The surface covered by this nanobody, on a DUF3060 domain-containing protein from Mycobacterium, consisted mainly of β-strands and an adjoining helical stretch. The strands presented aromatic, aliphatic and small polar side chains, while the helical part offered an arginine, a glutamate and a leucine.

Target sequence: MHWRAVAGSLATCVIAIAATPAAPAHAKNGDTHVIGQNTTQVVDCNDATLIVNGTGNYINALGNCWAVTVMGSGNTIIADSVTHDITVYGYDQTVFFHNGAPILWDRGRELGMVNRLQQVPA

Starting nanobody sequence: QVQLQESGGGSVQAGGSLRLSCVASGSVSRINIMDWYRQAPGKQRELVAGILRSGIKVYGDFVKGRFTISRDNAKNTVYLQMDSLKPEDTAVYYCAAALLDSLGRLVSYWGHGTQVTVSS

Structure prediction before any mutation:
């Protein structure tokens, strides 16, 4: 399924006690960290922040991201929706988003680095 | 309308520690990002660490857990704790702040820099 496994930790208060129903697990209120090299991933932002650090990663970010923060180089993020900001360090980063009006912080631009932060049609 | 003052630089031997401070003054309530950069002779300025208003912290790849950024909002101050220093960390360290002006435009301010020298 398209949910990321939640460490039920926050969900395990459930225990056992099983005092809570078994719902589909997903990260709630938690930020998503992608660290890697040349990986391809689908993540659910779940109204939290997607943080990417690495090289050449391709990420399809589903749902609403509160924010997207990207470090490293050559990463591509395609986001359904971003609410607050997209902040990019480094170079050759691409962040496309379909919906939202985030603040676009291209921190590499003042250092002569090239990044692409752009709203695109769905 | 933001001024940044760095302090805490100096000379240490390899393996030592330093704590840099950057005090922001002026229109500080609008600051969204505070960063530390460094520039060694003959090299381009590079990101060391940054802290966003949300509290998210970012680090350059070379940091590898040796440096920690933190913020004291009551003092409008951002710190860079630098541990396990190496000679290659020798550089001028600059504080930077990013904010939106009243027209919604991105504006950055830079400090004058503080020298860090790490000897073998």
């Amino acid at each position: 399924m398209h949910w990321r496994a939640v460490a039920g930790s926050l969900a395990t208060c459930v225990i056992a006690i099983a005092a809570t129903p078994a719902a589909p697990a997903h990260a709630k209120n938690g930020d998503t960290h992608v660290i890697g090299q040349n990986t391809t991933q689908v993540v659910d932002c779940n109204d939290a922040t997607l943080i990417v650090n690495g090289t050449g990663n391709y990420i399809n970010a589903l749902g609403n991201c509160w924010a997207v923060t990207v470090m490293g180089s050559g990463n591509t993020i395609i986001a359904d929706s971003v609410t607050h900001d997209i902040t990019v360090y480094g170079y050759d980063q691409t962040v496309f988003f379909h919906n939202g009006a985030p603040i676009l912080w291209d921190r590499g631009r003042e250092l002569g680095m090239v990044n692409r932060l752009q709203q695109v049609p769905a | 309308q933001v001024q940044l003052q760095e302090s805490g630089g100096g000379s240490v031997q390899a393996g030592g520690s330093l704590r840099l401070s950057c005090v922001a003054s002026g229109s500080v309530s609008r600051i969204n990002i505070m960063d530390w950069y460094r520039q060694a002779p003959g090299k381009q300025r590079e990101l060391v660490a940054g802290i966003l208003r949300s509290g998210i912290k970012v680090y350059g790849d070379f940091v590898k857990g040796r440096f920690t950024i933190s913020r004291d909002n009551a003092k409008n101050t951002v710190y860079l704790q630098m541990d396990s220093l190496k000679p290659e960390d020798t550089a001028v360290y600059y504080c930077a702040a990013a904010l939106l002006d009243s027209l919604g435009r991105l504006v950055s301010y830079w400090g004058h820099g503080t020298q860090v020298t790490v000897s073998s």

Residues were numbered sequentially along each chain, without an antibody numbering scheme. No binding was measured, and every structure and outcome described here was computed. Each step applied one or more swaps to the baseline, the best design up to that point.

The first step, S108→G in CDR3, made the binder stick far less tightly in the prediction. The serine had formed hydrogen bonds with R107 and E110 in the target's helical stretch, whereas the variant could not be placed reliably. Glycine has no hydroxyl and also loosens the backbone, and either change may have mattered.

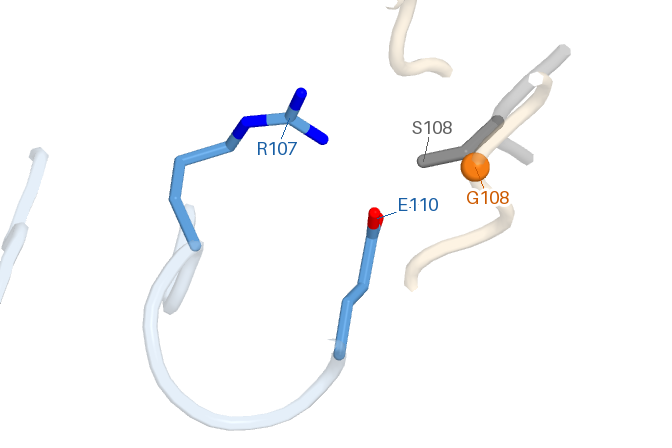
S108→G beside target R107 and E110, with the old side chain in gray, the new residue in orange and target residues in blue. These views use one predicted model apiece and draw its polar contacts as dashes; some don't hold up in repeat predictions, and the text doesn't count them.

Against the baseline, the D35→S variant lost heavily on predicted affinity. D35, in CDR1, had rested against target Y89, hydrogen-bonded to it and formed a salt bridge with target R107. With serine, no dependable binding mode emerged, plausibly because this shorter, neutral side chain could not balance the arginine's charge.

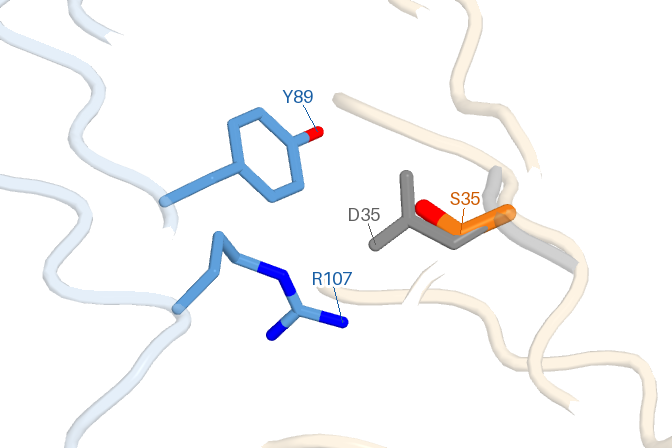
D35→S laid onto the earlier design's pose, with target Y89 and R107.

D35→A appeared highly detrimental to modelled binding. The methyl group of alanine could supply neither the hydrogen bond to target Y89 nor the salt bridge to R107, which probably explained why the binder's position became uncertain.

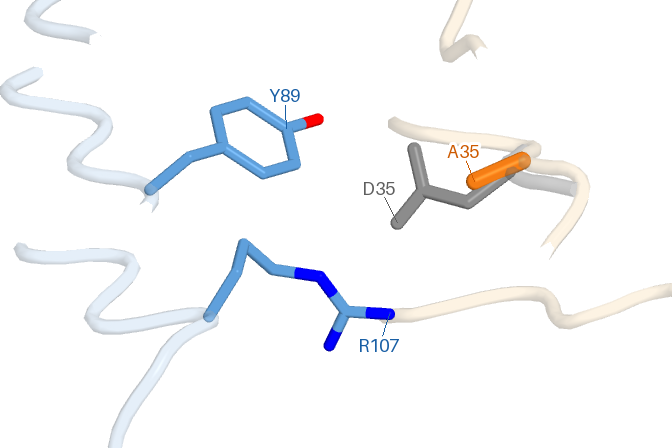
D35→A superimposed on the earlier design's pose, beside target Y89 and R107.

The model suggested that D35→S together with L106→Y left affinity far lower than before. L106, in CDR3, had lain against target W105, but the variant gave no trustworthy complex in which to examine the tyrosine. Since D35→S had been very damaging alone, the effect of the aromatic swap remained unknown.

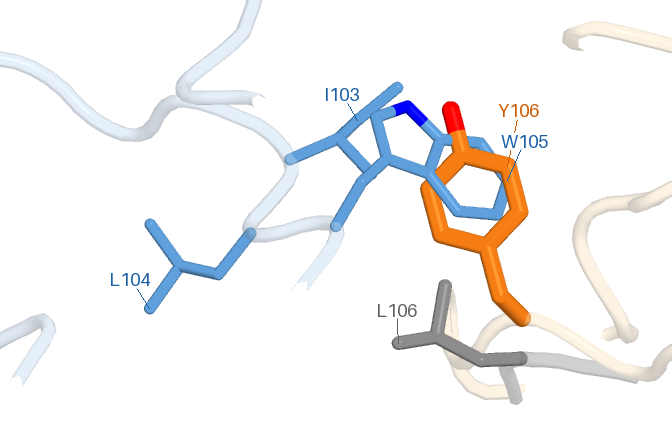
L106→Y laid onto the earlier design's pose, with target I103, L104 and W105.

Put simply, L106→Q was predicted to make the binder stick far more tightly. Glutamine retained the leucine's packing against target W105 and added a hydrogen bond to the backbone of target L104. Elsewhere, binder I33 gained contact with target R107. Glutamine probably suited this site because its methylene groups could lie on the indole ring while its amide reached an available backbone group of the strand. This variant became the baseline.

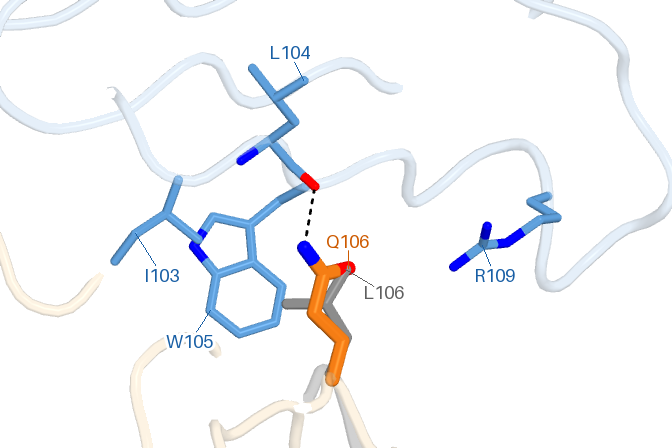
L106→Q among target I103, L104, W105 and R109.

Against that baseline, the variant carrying I56→P and S108→T roughly tied on predicted affinity and was not retained. In CDR2, I56 had packed against target T49 and I51, whereas proline only grazed T69. Threonine at 108 preserved the hydrogen bonds to target R107 and E110 and added packing against E110. This fitted a need for the hydroxyl, although the two swaps might have offset each other.

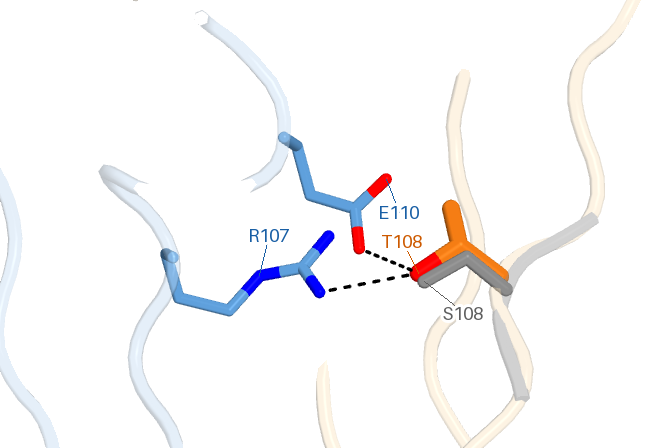
S108→T with target R107 and E110.

D35→N appeared severely detrimental to computed binding. The aspartate's links to target Y89 and R107 gave way to a complex with no well-defined arrangement. Asparagine is nearly the same size as aspartate and can still form hydrogen bonds, so this result pointed to the negative charge as the important property.

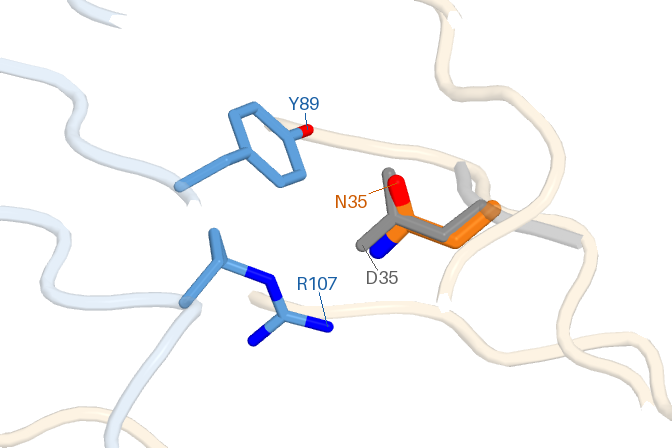
D35→N laid onto the earlier design's pose, with target Y89 and R107.

The model suggested that N32→D combined with I56→T left affinity higher than before. In CDR1, aspartate lay against target W105 just as asparagine had, while in CDR2 threonine exchanged the isoleucine's contacts with target T49 and I51 for packing against T69. Binder S54 also came to rest on target W66, and binder framework residue W110 gained a hydrogen bond to target E110. The interface may have settled more closely overall, but neither swap could be credited separately. Both joined Q106 in the new baseline.

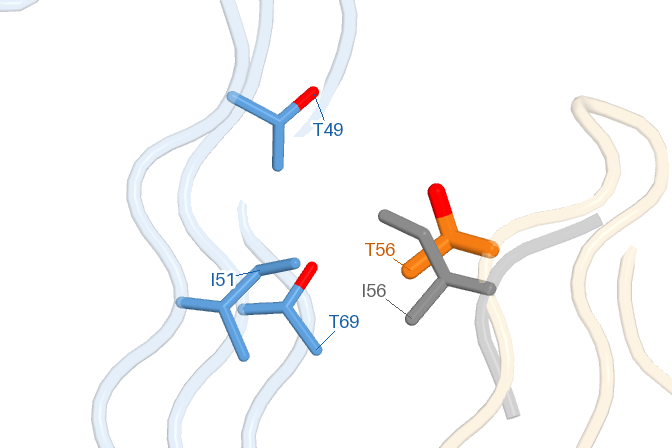
I56→T with target T49, I51 and T69.

Pairing D35→M with T56→G was predicted to make the binder hold on far less tightly. Methionine removed the charge facing target R107 and the hydrogen bond to Y89, and glycine removed the side chain that had met target T69. No reliable placement was found. The earlier swaps at 35 suggested that losing the aspartate was sufficient, leaving the glycine's contribution unresolved.

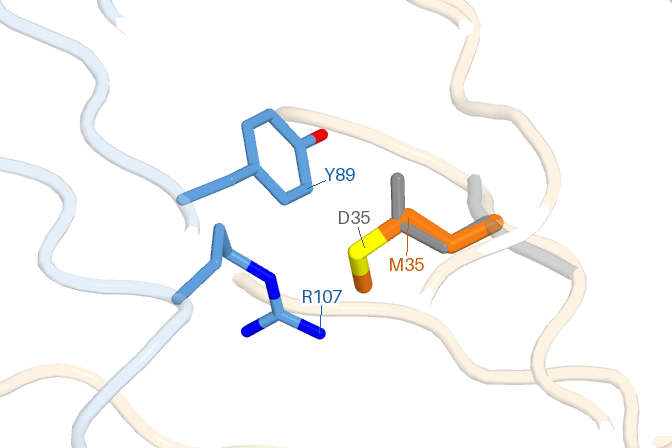
D35→M superimposed on the earlier design's pose, beside target Y89 and R107.

Compared with the baseline, the variant with I33→H and L100→N lost on predicted affinity. In CDR1, histidine stayed against target W105 and replaced the isoleucine's packing against R107 with a hydrogen bond. In CDR3, asparagine scarcely reached target W105, on which the leucine had rested. New contacts arose elsewhere: binder D32 hydrogen-bonded to target W105, binder L47 met target M71, and the backbone of binder Y59 bonded to target N53. Reduced nonpolar cover on the tryptophan may have outweighed these gains, though neither swap was tested alone.

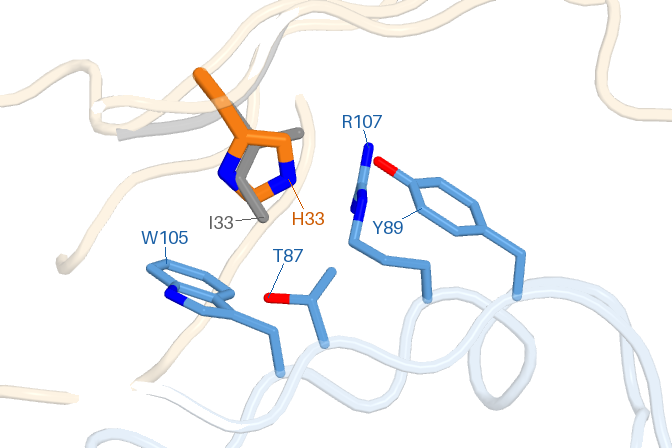
I33→H among target T87, Y89, W105 and R107.

A98→R, in CDR3, appeared strongly detrimental to binding in the model. Alanine had sat against target W105. Arginine kept that contact and formed a salt bridge with target E110, but it also pressed its positive charge close to target R107, which lost its hydrogen bond to binder S108. Repulsion and crowding probably cost more than the new salt bridge returned.

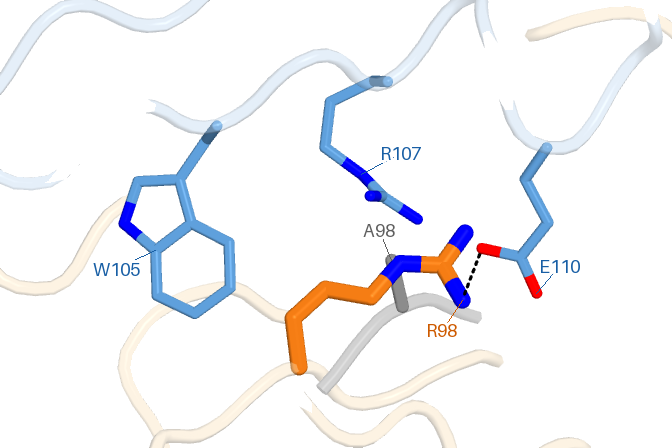
A98→R with target W105, R107 and E110.

According to the model, D35→N with A98→P left affinity far below the baseline. The original residues had engaged target Y89, R107 and W105, whereas the variant had no convincing bound orientation. Proline might have distorted the base of CDR3, but D35→N had already caused a large loss without it.

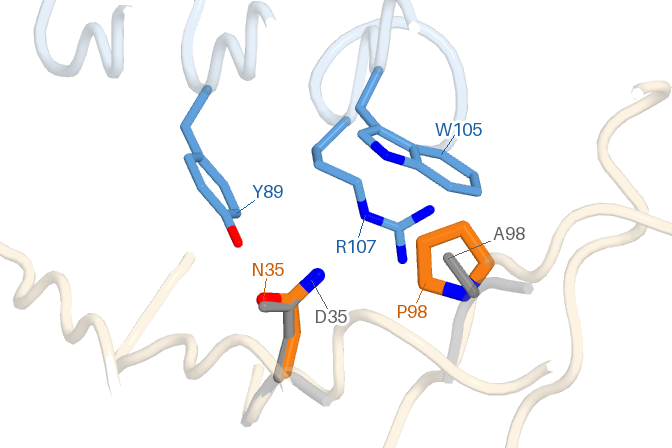
D35→N and A98→P laid onto the earlier design's pose, with target Y89, W105 and R107.

Together, V58→Y and A96→H made the binder's predicted grip much weaker. V58, in CDR2, had fitted against target M71 and Y89, while A96, in CDR3, had only brushed target R107. Both swaps introduced rings in place of small side chains, making crowding a plausible cause, but the complex was too uncertain to implicate either one.

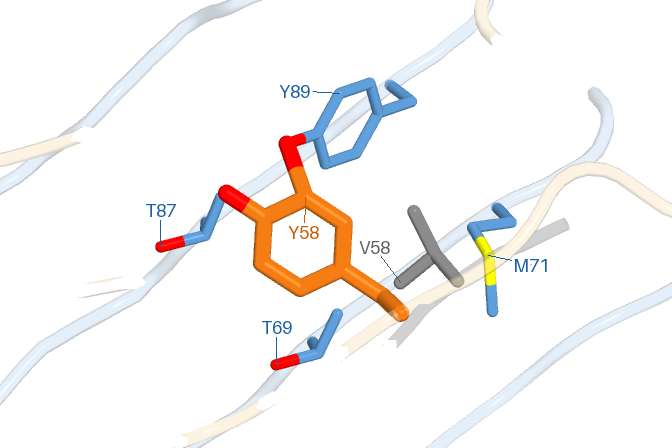
V58→Y among target T69, M71, T87 and Y89.

Against the baseline, the A96→V variant about tied on computed affinity. Valine, like alanine, made only glancing contact with target R107, although binder W110 gained packing against target E110. The position seemed to have room for a little more bulk without profiting from it, and the baseline kept its alanine.

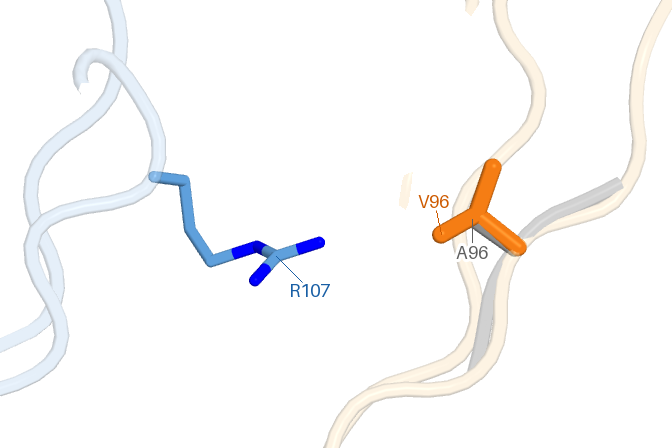
A96→V beside target R107, with the old binder laid onto the new pose.

G50→M, in CDR2, appeared very detrimental to predicted binding. Glycine had hardly reached target Y89, whereas methionine packed against target T69, M71 and Y89, and the binder shifted. Binder L47 gained contact with target M71, and binder T56 a hydrogen bond to target D31. However, binder I33, Y37 and L52 lost their packing against target R107, L111 and T87, respectively. The long side chain probably acted as a wedge, making local contacts at the expense of the wider fit.

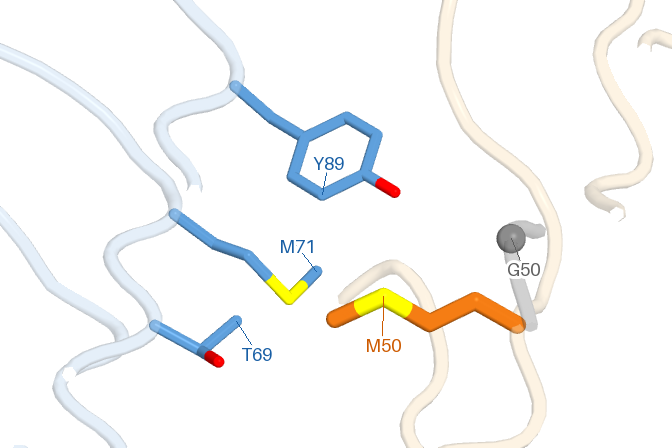
G50→M with target T69, M71 and Y89.

The model suggested that Y59→F with Q106→H left affinity about where it was, and neither swap was carried forward. Either ring at 59, in CDR2, merely skimmed target M71. Histidine reproduced the glutamine's hydrogen bond to the target L104 backbone and its contact with W105, while binder W110 gained packing against target E110. This suggested that the combination of interactions at 106 mattered more than which residue provided it.

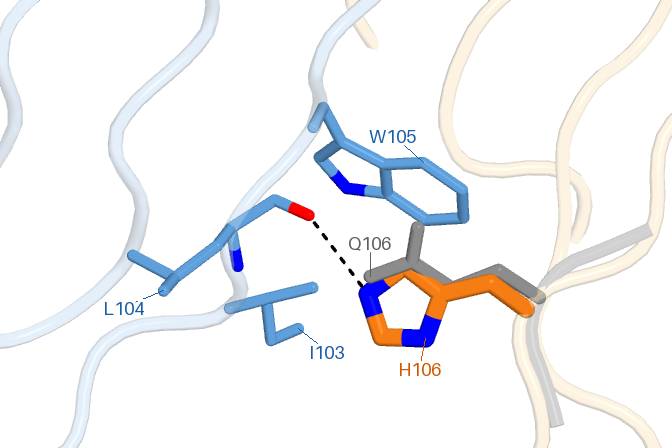
Q106→H with target I103, L104 and W105.

D35→N, now applied alone to the baseline containing D32 and T56, again made the binder stick far less tightly in the model. Without the carboxylate that had met target Y89 and R107, the binder could not be positioned with confidence. The aspartate at binder position 32 evidently offered no substitute, implying that the location of the charge mattered.

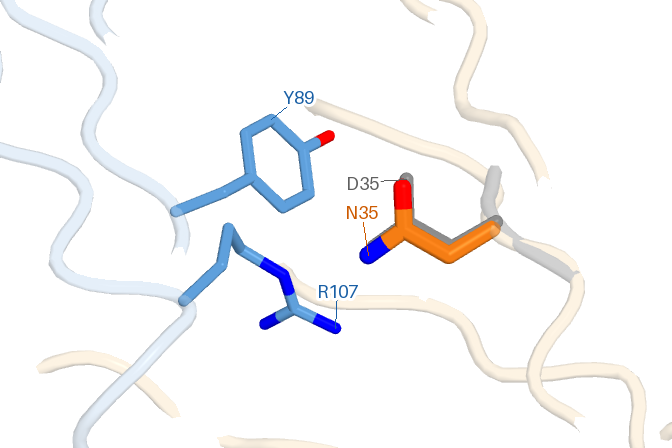
D35→N superimposed on the earlier design's pose, beside target Y89 and R107.

Against the baseline, the A98→Q variant lost by a wide margin on predicted affinity. The binder adopted a different pose, in which residue 98 had left target W105 and only grazed target R109 and Q118. Because neutral glutamine fared badly, as arginine had, limited space was a likelier common explanation than charge alone.

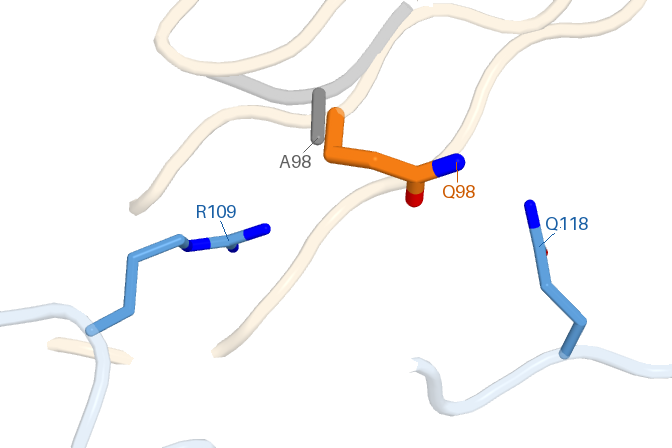
A98→Q near target R109 and Q118, with the old binder laid onto the new pose.

The best design overall carried N32→D, I56→T and L106→Q. It was predicted to bind far better than the starting nanobody, and its interface was modelled with confidence.

Final nanobody sequence: QVQLQESGGGSVQAGGSLRLSCVASGSVSRIDIMDWYRQAPGKQRELVAGILRSGTKVYGDFVKGRFTISRDNAKNTVYLQMDSLKPEDTAVYYCAAALLDSLGRQVSYWGHGTQVTVSS

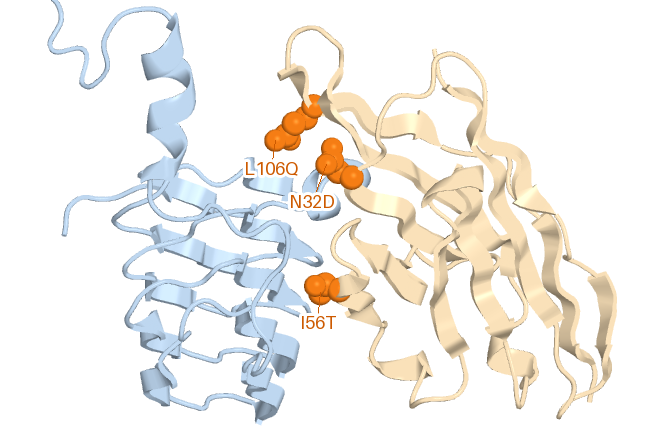
The whole final complex, with the target in pale blue, the binder in pale orange and the side chains changed by N32→D, I56→T and L106→Q as orange spheres.

Taken together, the predictions favored a binder organized around target Y89, W105 and R107. The clearest preference was for aspartate at binder position 35, bonded to both Y89 and R107. Position 108 appeared to need a small hydroxyl-bearing side chain for target R107 and E110. Position 106 was best served by a residue able to lie on target W105 while hydrogen-bonding to the L104 backbone, as glutamine did and, in a paired swap, histidine.

Around these anchors, the favored design covered target W105 with nonpolar I33, A98 and L100, placed L47 and V58 against target Y89, and set framework residues Y37 and R45 against target L111. Binder D32 and T56 were favored as a pair, and position 96 tolerated either alanine or valine. The predictions argued against neutral residues at 35, glycine at 108 and long side chains at 50 or 98, and, less conclusively, against the paired polar swaps at 33 and 100 or rings at 58 and 96. Added contacts brought no predicted benefit where they disturbed the existing fit around target W105 and R107.